The target is a glyoxalase/bleomycin resistance/extradiol dioxygenase family protein from Xanthocytophaga.

Target sequence: MEFRTIVIRSSNISVVAEFYSKLGLIFEYHQHGNGAFHYACTLKNITFEIYPLLKSQTTADTSTRLGIAIENFDTVLTAFSPEQILKAPHQTEWGEVAIVQDPDGRKIEIYRT

Starting binder sequence: GVLRRFRDRLRPADPDRRLAPDETRILHAGVVLVIERLPDGRARLLYVGPASDVAERPRFPDGPVIPYTREALAEVVAEFEALR

Folding the sequences together gives this model.
């Protein structure tokens, strides 16, 4: 069993995709058939997608957390503003981690590989 | 690099131009690329610029042709960062 797809939704997909692109992800802006335009990136076995809000939504769901392990930890963190860094790098039982906040307010855990 | 031929041609373009069906917007490391997907699977670079400046995106219909690969896209972005 493995994750194949992660979808998040936003009222401003360009601003959110720019945020995640700073982690080193490469997003394509595209459409599947007659569906909504969205940003998508493909990691090895996982597709990460950023879609517009559903018609039933007025705001993004911000309770979802993502944990991402990266090799260029120090370099990547310099791309975020101090306001975006909620917690500076610190040690935990799961390794060294920093917490950043995406433009919708989601907390993103960045782990040093 | 591919951008050296276009360094003096990076100018503001029409910010309201919509993507054509064979065009793709790419975001990497806070940089926007707009490419034209070619029939042979390669990409023609139409725009490169910071993601924060969407309104001033020049278009280059005679831009360089590159492989449509993660590595080639990342190299364009790295060259752009080195030039600005």
């Amino acid at each position: 069993m493995e994750f194949r797809t992660i979808v998040i939704r936003s009222s401003n997909i360009s601003v959110v995709a720019e945020f995640y692109s700073k982690l080193g992800l490469i997003f394509e802006y595209h459409q599947h058939g007659n569906g909504a335009f969205h940003y998508a990136c493909t990691l090895k076995n996982i597709t990460f997608e950023i879609y517009p809000l559903l018609k039933s939504q007025t705001t993004a769901d911000t309770s979802t957390r993502l944990g991402i392990a990266i090799e260029n930890f120090d370099t990547v963190l310099t791309a975020f503003s101090p306001e975006q860094i909620l917690k500076a790098p610190h040690q935990t039982e799961w390794g060294e981690v920093a917490i950043v906040q995406d433009p919708d307010g989601r907390k993103i855990e960045i782990y040093r590989t | 690099g591919v951008l050296r031929r276009f360094r003096d041609r990076l100018r503001p373009a029409d910010p309201d131009r919509r993507l054509a069906p064979d065009e793709t917007r790419i975001l990497h490391a806070g940089v926007v690329l707009v490419i034209e997907r070619l029939p042979d699977g390669r990409a023609r670079l139409l725009y490169v610029g910071p993601a924060s400046d969407v309104a001033e995106r020049p278009r280059f219909p005679d831009g360089p042709v590159i492989p449509y690969t993660r590595e080639a896209l990342a190299e364009v972005v790295a060259e752009f960062e080195a030039l600005r």

Every structure and binding outcome described here is a computational prediction, not a measurement.

## Variant 1: L19M/R70L

Binder Leu19 grazes target Tyr29, while binder Arg70 lies against target Ile26 and hydrogen-bonds to the backbone of target Thr42. With L19M/R70L, predicted binding worsens.

Met19 makes no lasting contact, and Leu70 keeps Ile26 but cannot supply the hydrogen bond. Either loss could matter. The starting design remains the baseline.

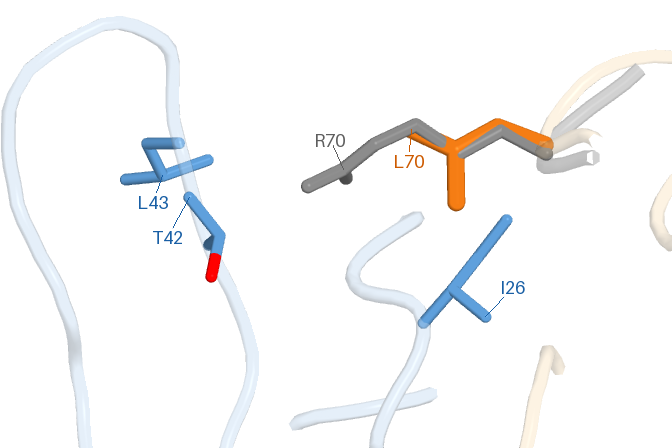
R70L near target Ile26, Thr42 and Leu43, with the old side chain gray, the new one orange and target residues blue. Each close-up shows one of several predicted models, with close polar atoms joined by dashes; the description keeps to bonds found in a majority of the models.

## Variant 2: L27M/A29K

Binder Leu27 rests against target Ala17, Glu18 and Tyr39 and pairs backbones with target Phe27. Binder Ala29 hydrogen-bonds through its main chain to target Ser21. For L27M/A29K, the computed verdict is favorable.

Both new residues keep the same partners, so the contacts do not explain the gain. Flexible methionine may fit between the target's helix and strand better than branched leucine, but lysine could also contribute. This variant becomes the baseline.

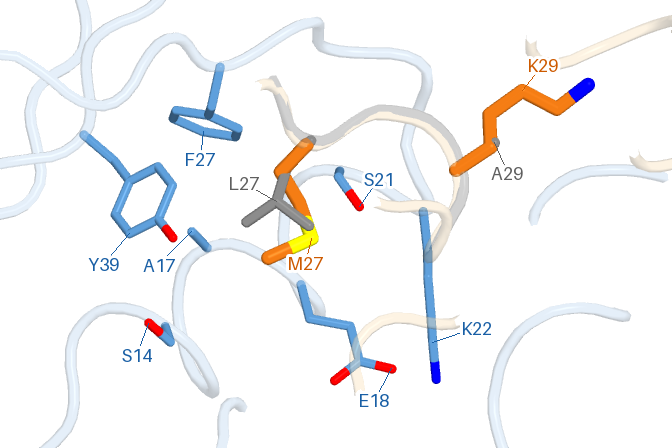
L27M/A29K with target Ala17, Glu18, Ser21, Phe27 and Tyr39.

## Variant 3: G30L/Y68G/A74L

The backbone of binder Gly30 hydrogen-bonds to target Ser21, binder Tyr68 hydrogen-bonds to target Glu28, and binder Ala74 brushes target Ile26. In mutant G30L/Y68G/A74L, predicted binding is greatly diminished.

The binder can no longer be placed reliably on the target. Removing tyrosine eliminates a hydrogen-bonding group, and replacing glycine may strain the loop beside Ser21. The baseline stands.

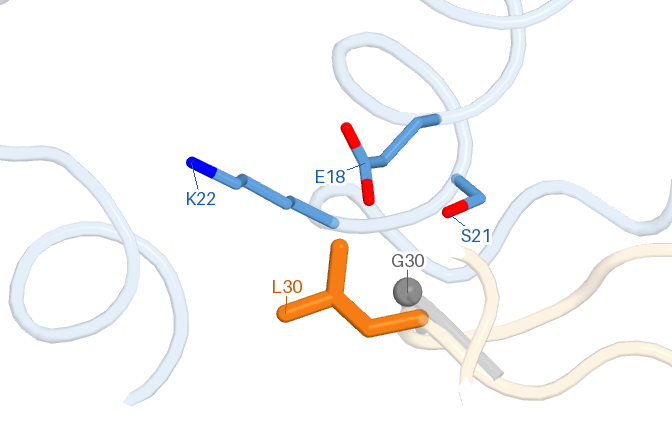
G30L beside target Glu18, Ser21 and Lys22.

## Variant 4: R25M/I26R

Binder Arg25 pairs backbones with target Tyr29 and leans against it, while binder Ile26 contacts target Glu28. Variant R25M/I26R shows a large loss in predicted affinity.

No trustworthy complex emerges, even though arginine might seem a natural partner for glutamate. Isoleucine, branched at its beta carbon, favors strand geometry, so losing it may unsettle the binder's pairing strand. Neither mutation is kept.

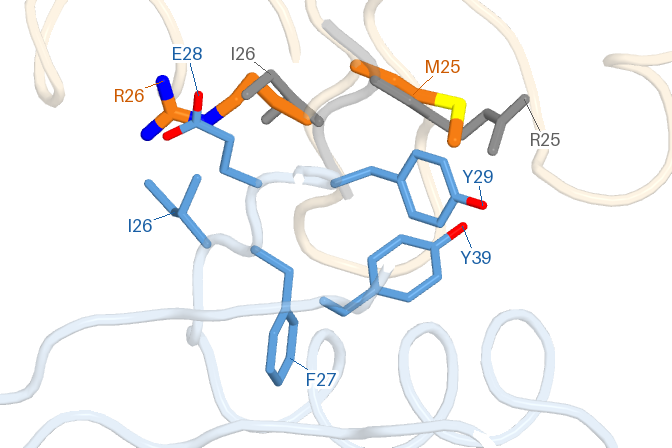
R25M/I26R with target Ile26, Phe27, Glu28, Tyr29 and Tyr39.

## Variant 5: R25F/I26F/K29I

Binder Arg25 and Ile26 again start against target Tyr29 and Glu28, and binder Lys29 holds target Ser21 through backbone hydrogen bonds. Compared with the baseline, R25F/I26F/K29I is predicted to be a far weaker binder.

The binding mode becomes uncertain. Two rings may crowd the paired strands, or isoleucine may suit the loop poorly. The baseline is unchanged.

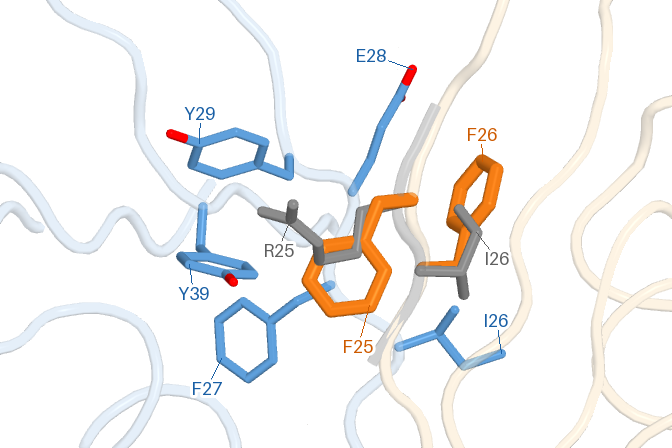
R25F/I26F with target Ile26, Phe27, Glu28, Tyr29 and Tyr39.

## Variant 6: D22N/M27L/K29A

Binder Asp22 has no lasting target contact. Binder Met27 touches target Ala17, Glu18, Phe27 and Tyr39, and binder Lys29 bonds to target Ser21. After D22N/M27L/K29A, the modelled interface is plausibly less stable.

Asn22 also stays clear of the target, and the other two keep their partners. Since this essentially undoes variant 2, it supports retaining the Met27/Lys29 pair, without showing which matters more.

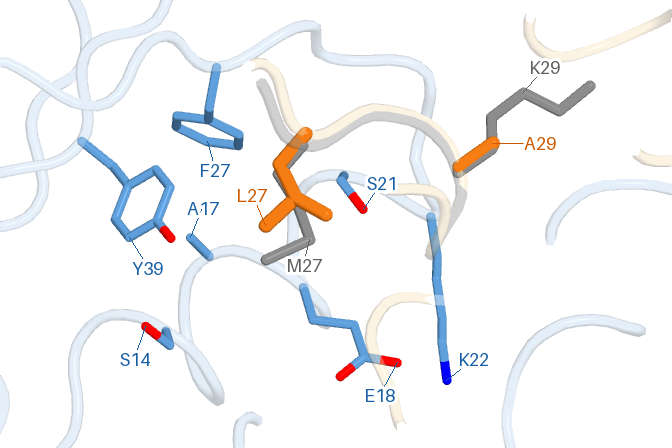
M27L/K29A with target Ala17, Glu18, Ser21, Phe27 and Tyr39.

## Variant 7: L10S/R25L/R70P

Binder Leu10 makes no persistent target contact, binder Arg25 pairs with and rests on target Tyr29, and binder Arg70 now contacts only target Ile26. With L10S/R25L/R70P, predicted binding improves.

Leu25 preserves the backbone pairing and touches both target Tyr29 and Tyr39. Ser10 stays off the interface, and Pro70 only skims Ile26. A compact hydrophobic side chain against two aromatic rings is a plausible explanation, although no mutation is tested alone. All three enter the baseline.

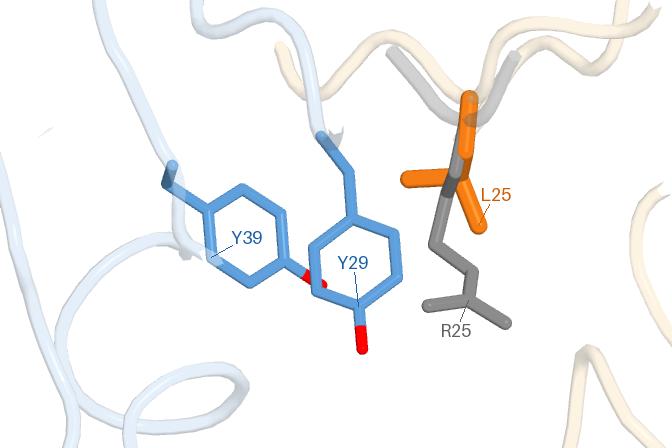
R25L beside target Tyr29 and Tyr39.

## Variant 8: L19R/T24R/A51V

In the baseline, binder Leu19, Thr24 and Ala51 rest against target Tyr29, Glu28 and Glu18, respectively. For L19R/T24R/A51V, the computed verdict is unfavorable.

Arg24 forms a salt bridge with Glu28, Val51 keeps Glu18, and binder Met27 picks up target Ala17, but Arg19 loses Tyr29. Salt bridges near solvent often contribute little, and this one may not repay the lost hydrophobic contact. The variant is dropped.

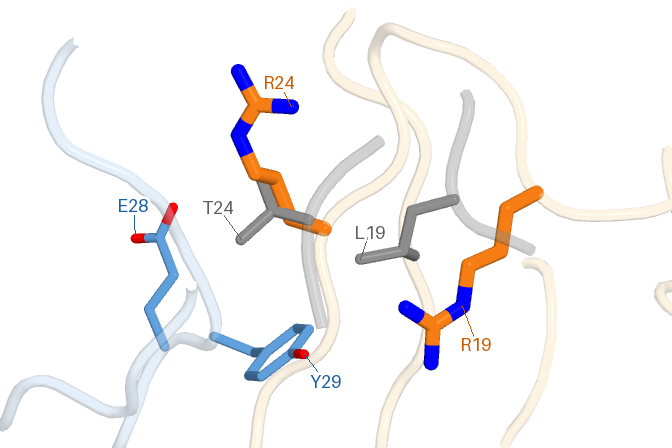
T24R/L19R with target Glu28 and Tyr29.

## Variant 9: L25F/A51S

Binder Leu25 touches target Tyr29 and Tyr39, and binder Ala51 meets target Glu18. In mutant L25F/A51S, predicted binding is diminished.

Phe25 retains Tyr29 but loses Tyr39. Ser51 adds a hydrogen bond to Glu18, binder Met27 gains target Ser14 and Ala17, and binder Thr24 trades target Glu28 for a bond to the Tyr29 backbone. These gains may be outweighed by a poorly fitting ring or the cost of stripping water from serine. The baseline stays.

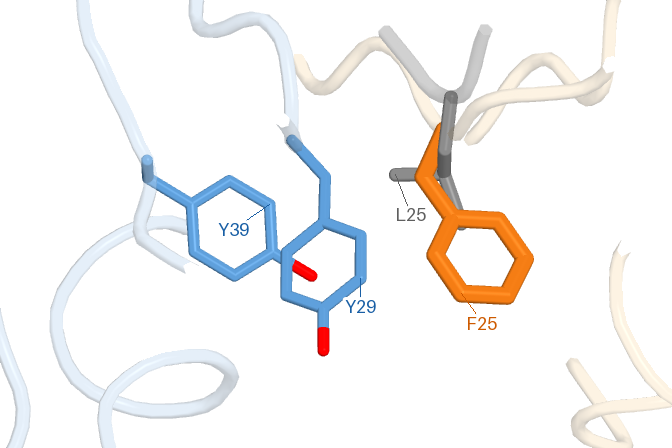
L25F beside target Tyr29 and Tyr39.

## Variant 10: M27L/H28Y/P70R

Binder Met27 contacts target Glu18, Phe27 and Tyr39. Binder His28 lies against target Gly24 and Ile26 and hydrogen-bonds to the backbones of target Gly24 and Leu25, while binder Pro70 grazes target Ile26. Variant M27L/H28Y/P70R shows a large loss in predicted affinity.

Leu27 adds target Ala17 and Ser21, and Arg70 regains its bond to target Thr42, though binder Leu25 loses Tyr39. Tyr28 covers the same residues as histidine but makes neither hydrogen bond. That is a likely cost, since covered backbone groups need polar partners. None of these mutations is kept.

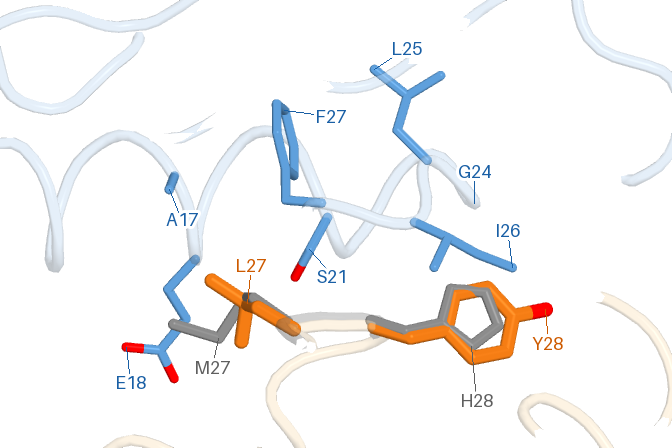
M27L/H28Y with target Ala17, Glu18, Ser21, Gly24, Leu25, Ile26 and Phe27.

## Variant 11: I26V/M27L/H28F

Binder Ile26 contacts target Glu28, binder Met27 sits by target Glu18, Phe27 and Tyr39, and binder His28 bonds to the target's Gly24–Leu25 backbone. Compared with the baseline, I26V/M27L/H28F is predicted to be a weaker binder.

Val26 only brushes target residues 26–28, Leu27 adds target Ala17, and binder Leu25 loses Tyr39. Binder Pro70 and Leu73 settle against target Ile26. Like tyrosine, Phe28 lacks histidine's hydrogen bonds, suggesting that a ring alone is not enough, though both variants also carry M27L. The baseline holds.

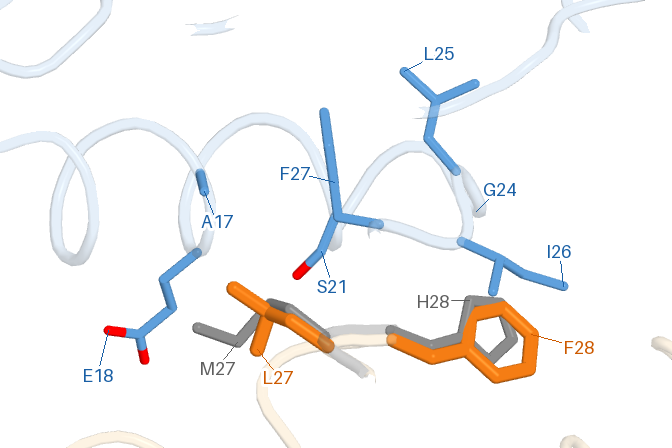
M27L/H28F with target Ala17, Glu18, Gly24, Leu25, Ile26 and Phe27.

## Variant 12: L25M/I26T/G30S

Binder Leu25 engages target Tyr29 and Tyr39, binder Ile26 touches target Glu28, and binder Gly30 bonds to target Ser21. After L25M/I26T/G30S, the modelled interface is plausibly much less stable.

No dependable binding arrangement is found. Threonine keeps the beta branch but adds polarity, so position 26 may need hydrophobicity too. Replacing Gly30 is another suspect. The variant is set aside.

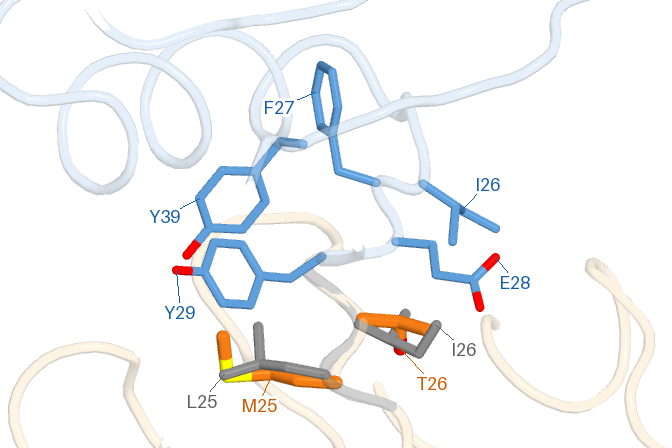
L25M/I26T with target Ile26, Phe27, Glu28, Tyr29 and Tyr39.

## Variant 13: I26V/A51L/L73V

Binder Ile26 rests against target Glu28, binder Ala51 touches only target Glu18, and binder Leu73 skims target Ile26. With I26V/A51L/L73V, predicted binding improves.

Leu51 spans Ser14, Val15 and Glu18 on the target helix, and Val73 sits more firmly against target Ile26. Val26 makes only light contact but remains branched and nonpolar. Binder Met27 gains target Ser14 and Ala17, Thr24 exchanges Glu28 for a bond to the target's Tyr29 backbone, and binder Leu25 loses side-chain contact with Tyr29. Broader coverage of the helix probably helps, though the credit cannot be divided. This becomes the baseline.

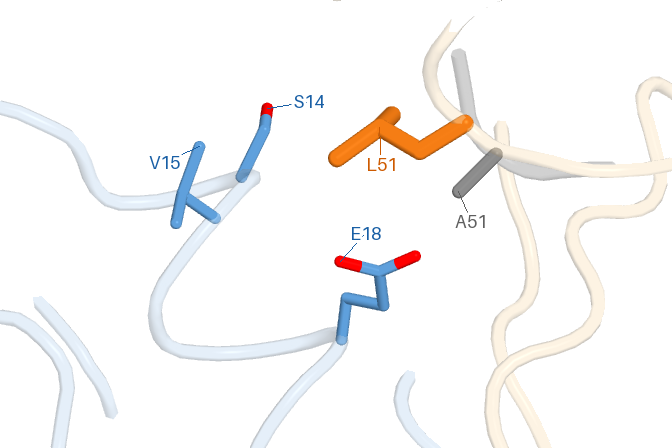
A51L with target Ser14, Val15 and Glu18.

## Variant 14: T24H/V26A/Y68I

Binder Thr24 bonds to the backbone of target Tyr29, binder Val26 brushes target residues 26–28, and binder Tyr68 both touches and hydrogen-bonds to target Glu28. For T24H/V26A/Y68I, the computed verdict is strongly unfavorable.

His24 and Ala26 make only glancing contacts, Ile68 makes none that last, and binder Lys29 loses one bond to target Ser21. Losing several polar anchors along with a strand-favoring valine probably loosens the interface. The baseline is retained.

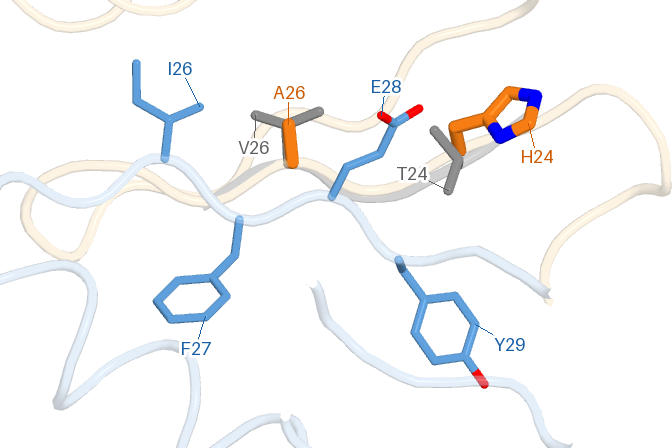
T24H/V26A with target Ile26, Phe27, Glu28 and Tyr29.

## Variant 15: L25P/M27L/L51A

Binder Leu25 pairs with target Tyr29 and touches Tyr39. Binder Met27 contacts target Ser14, Ala17, Glu18, Phe27 and Tyr39, and binder Leu51 covers target Ser14, Val15 and Glu18. In mutant L25P/M27L/L51A, predicted binding is diminished.

Pro25 keeps a backbone bond but shifts from Tyr39 to Tyr29, Leu27 trades Ser14 for Ser21, and Ala51 scarcely reaches Glu18. Binder Thr24 gives up its Tyr29 bond for contact with target Glu28, which binder Tyr68 touches less closely. Uncovering the helix is a likely cost, as is proline in a strand. The variant is dropped.

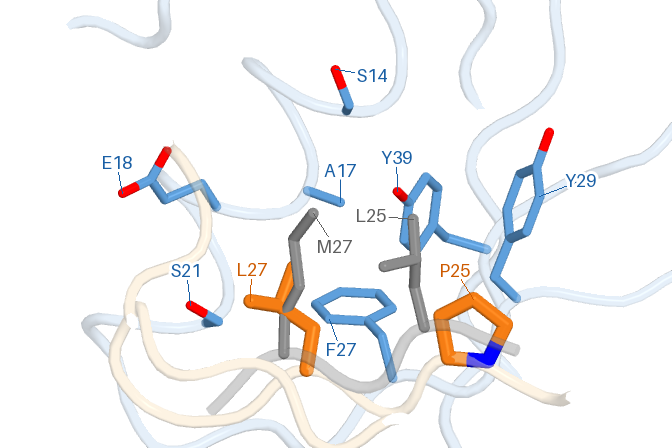
M27L/L25P with target Ser14, Ala17, Glu18, Ser21, Phe27, Tyr29 and Tyr39.

## Variant 16: L25E/V26G

Binder Leu25 pairs with target Tyr29 and rests on Tyr39, while binder Val26 lightly touches target residues 26–28. Variant L25E/V26G shows a large loss in predicted affinity.

Glu25 keeps both partners and adds a hydrogen bond to Tyr39, and Gly26 still grazes target Phe27 and Glu28. The contacts alone do not explain the drop. Glycine may destabilize the strand, and partly burying a charge may cost more than the new bond returns. The baseline stands.

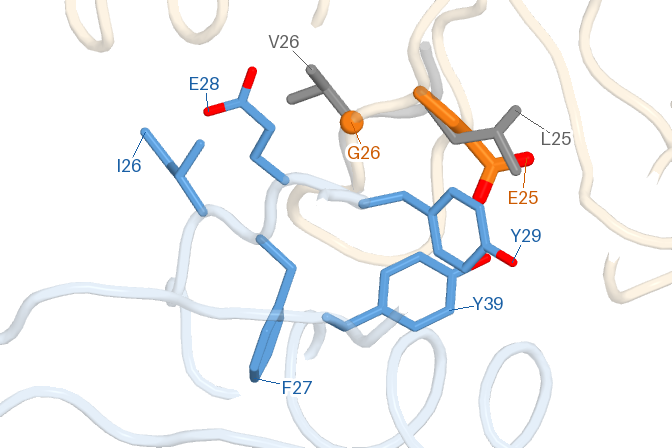
L25E/V26G with target Ile26, Phe27, Glu28, Tyr29 and Tyr39.

## The resulting design

The best design is variant 13, which carries L10S/R25L/I26V/L27M/A29K/A51L/R70P/L73V. It is predicted to bind far better than the starting design, with a confidently modelled interface.

Final binder sequence: GVLRRFRDRSRPADPDRRLAPDETLVMHKGVVLVIERLPDGRARLLYVGPLSDVAERPRFPDGPVIPYTPEAVAEVVAEFEALR

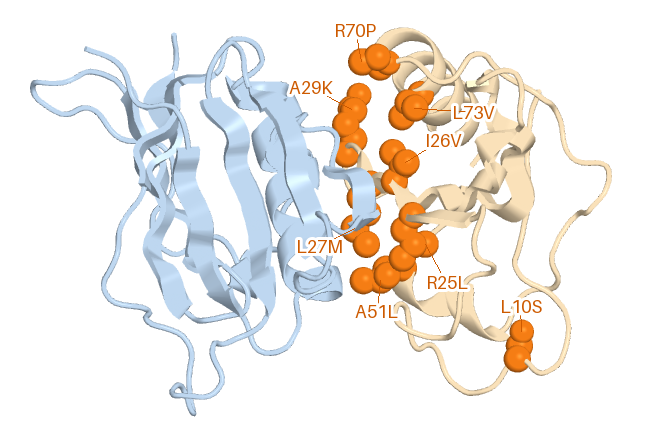
The final complex, with the target pale blue, the binder pale orange and side chains that differ from the start as orange spheres.

## What this target wants

The predictions favor a binder strand whose residues 25 and 27 pair with the backbones of target Tyr29 and Phe27, followed by a loop, Lys29–Gly30, that bonds to target Ser21. Binder position 26 appears to need a nonpolar, beta-branched residue, isoleucine or valine, despite its light contact.

Around this strand, the favored binder side chains are hydrophobic and moderate in size: Leu25 against target Tyr39, Met27 and Leu51 along the target helix from Ser14 to Glu18, Leu19 against target Tyr29, and Val73 against target Ile26. The binder's favored polar anchors are His28 for the target's Gly24–Leu25 backbone, Thr24 for its Tyr29 backbone, and Tyr68 for its Glu28.

The predictions argue against bulky, polar or very small residues at binder position 26, returning to leucine at 27, replacing His28, Gly30 or Tyr68, and trading hydrophobic contact for an extra hydrogen bond or salt bridge. Because every variant combines mutations, each single-position preference remains an inference.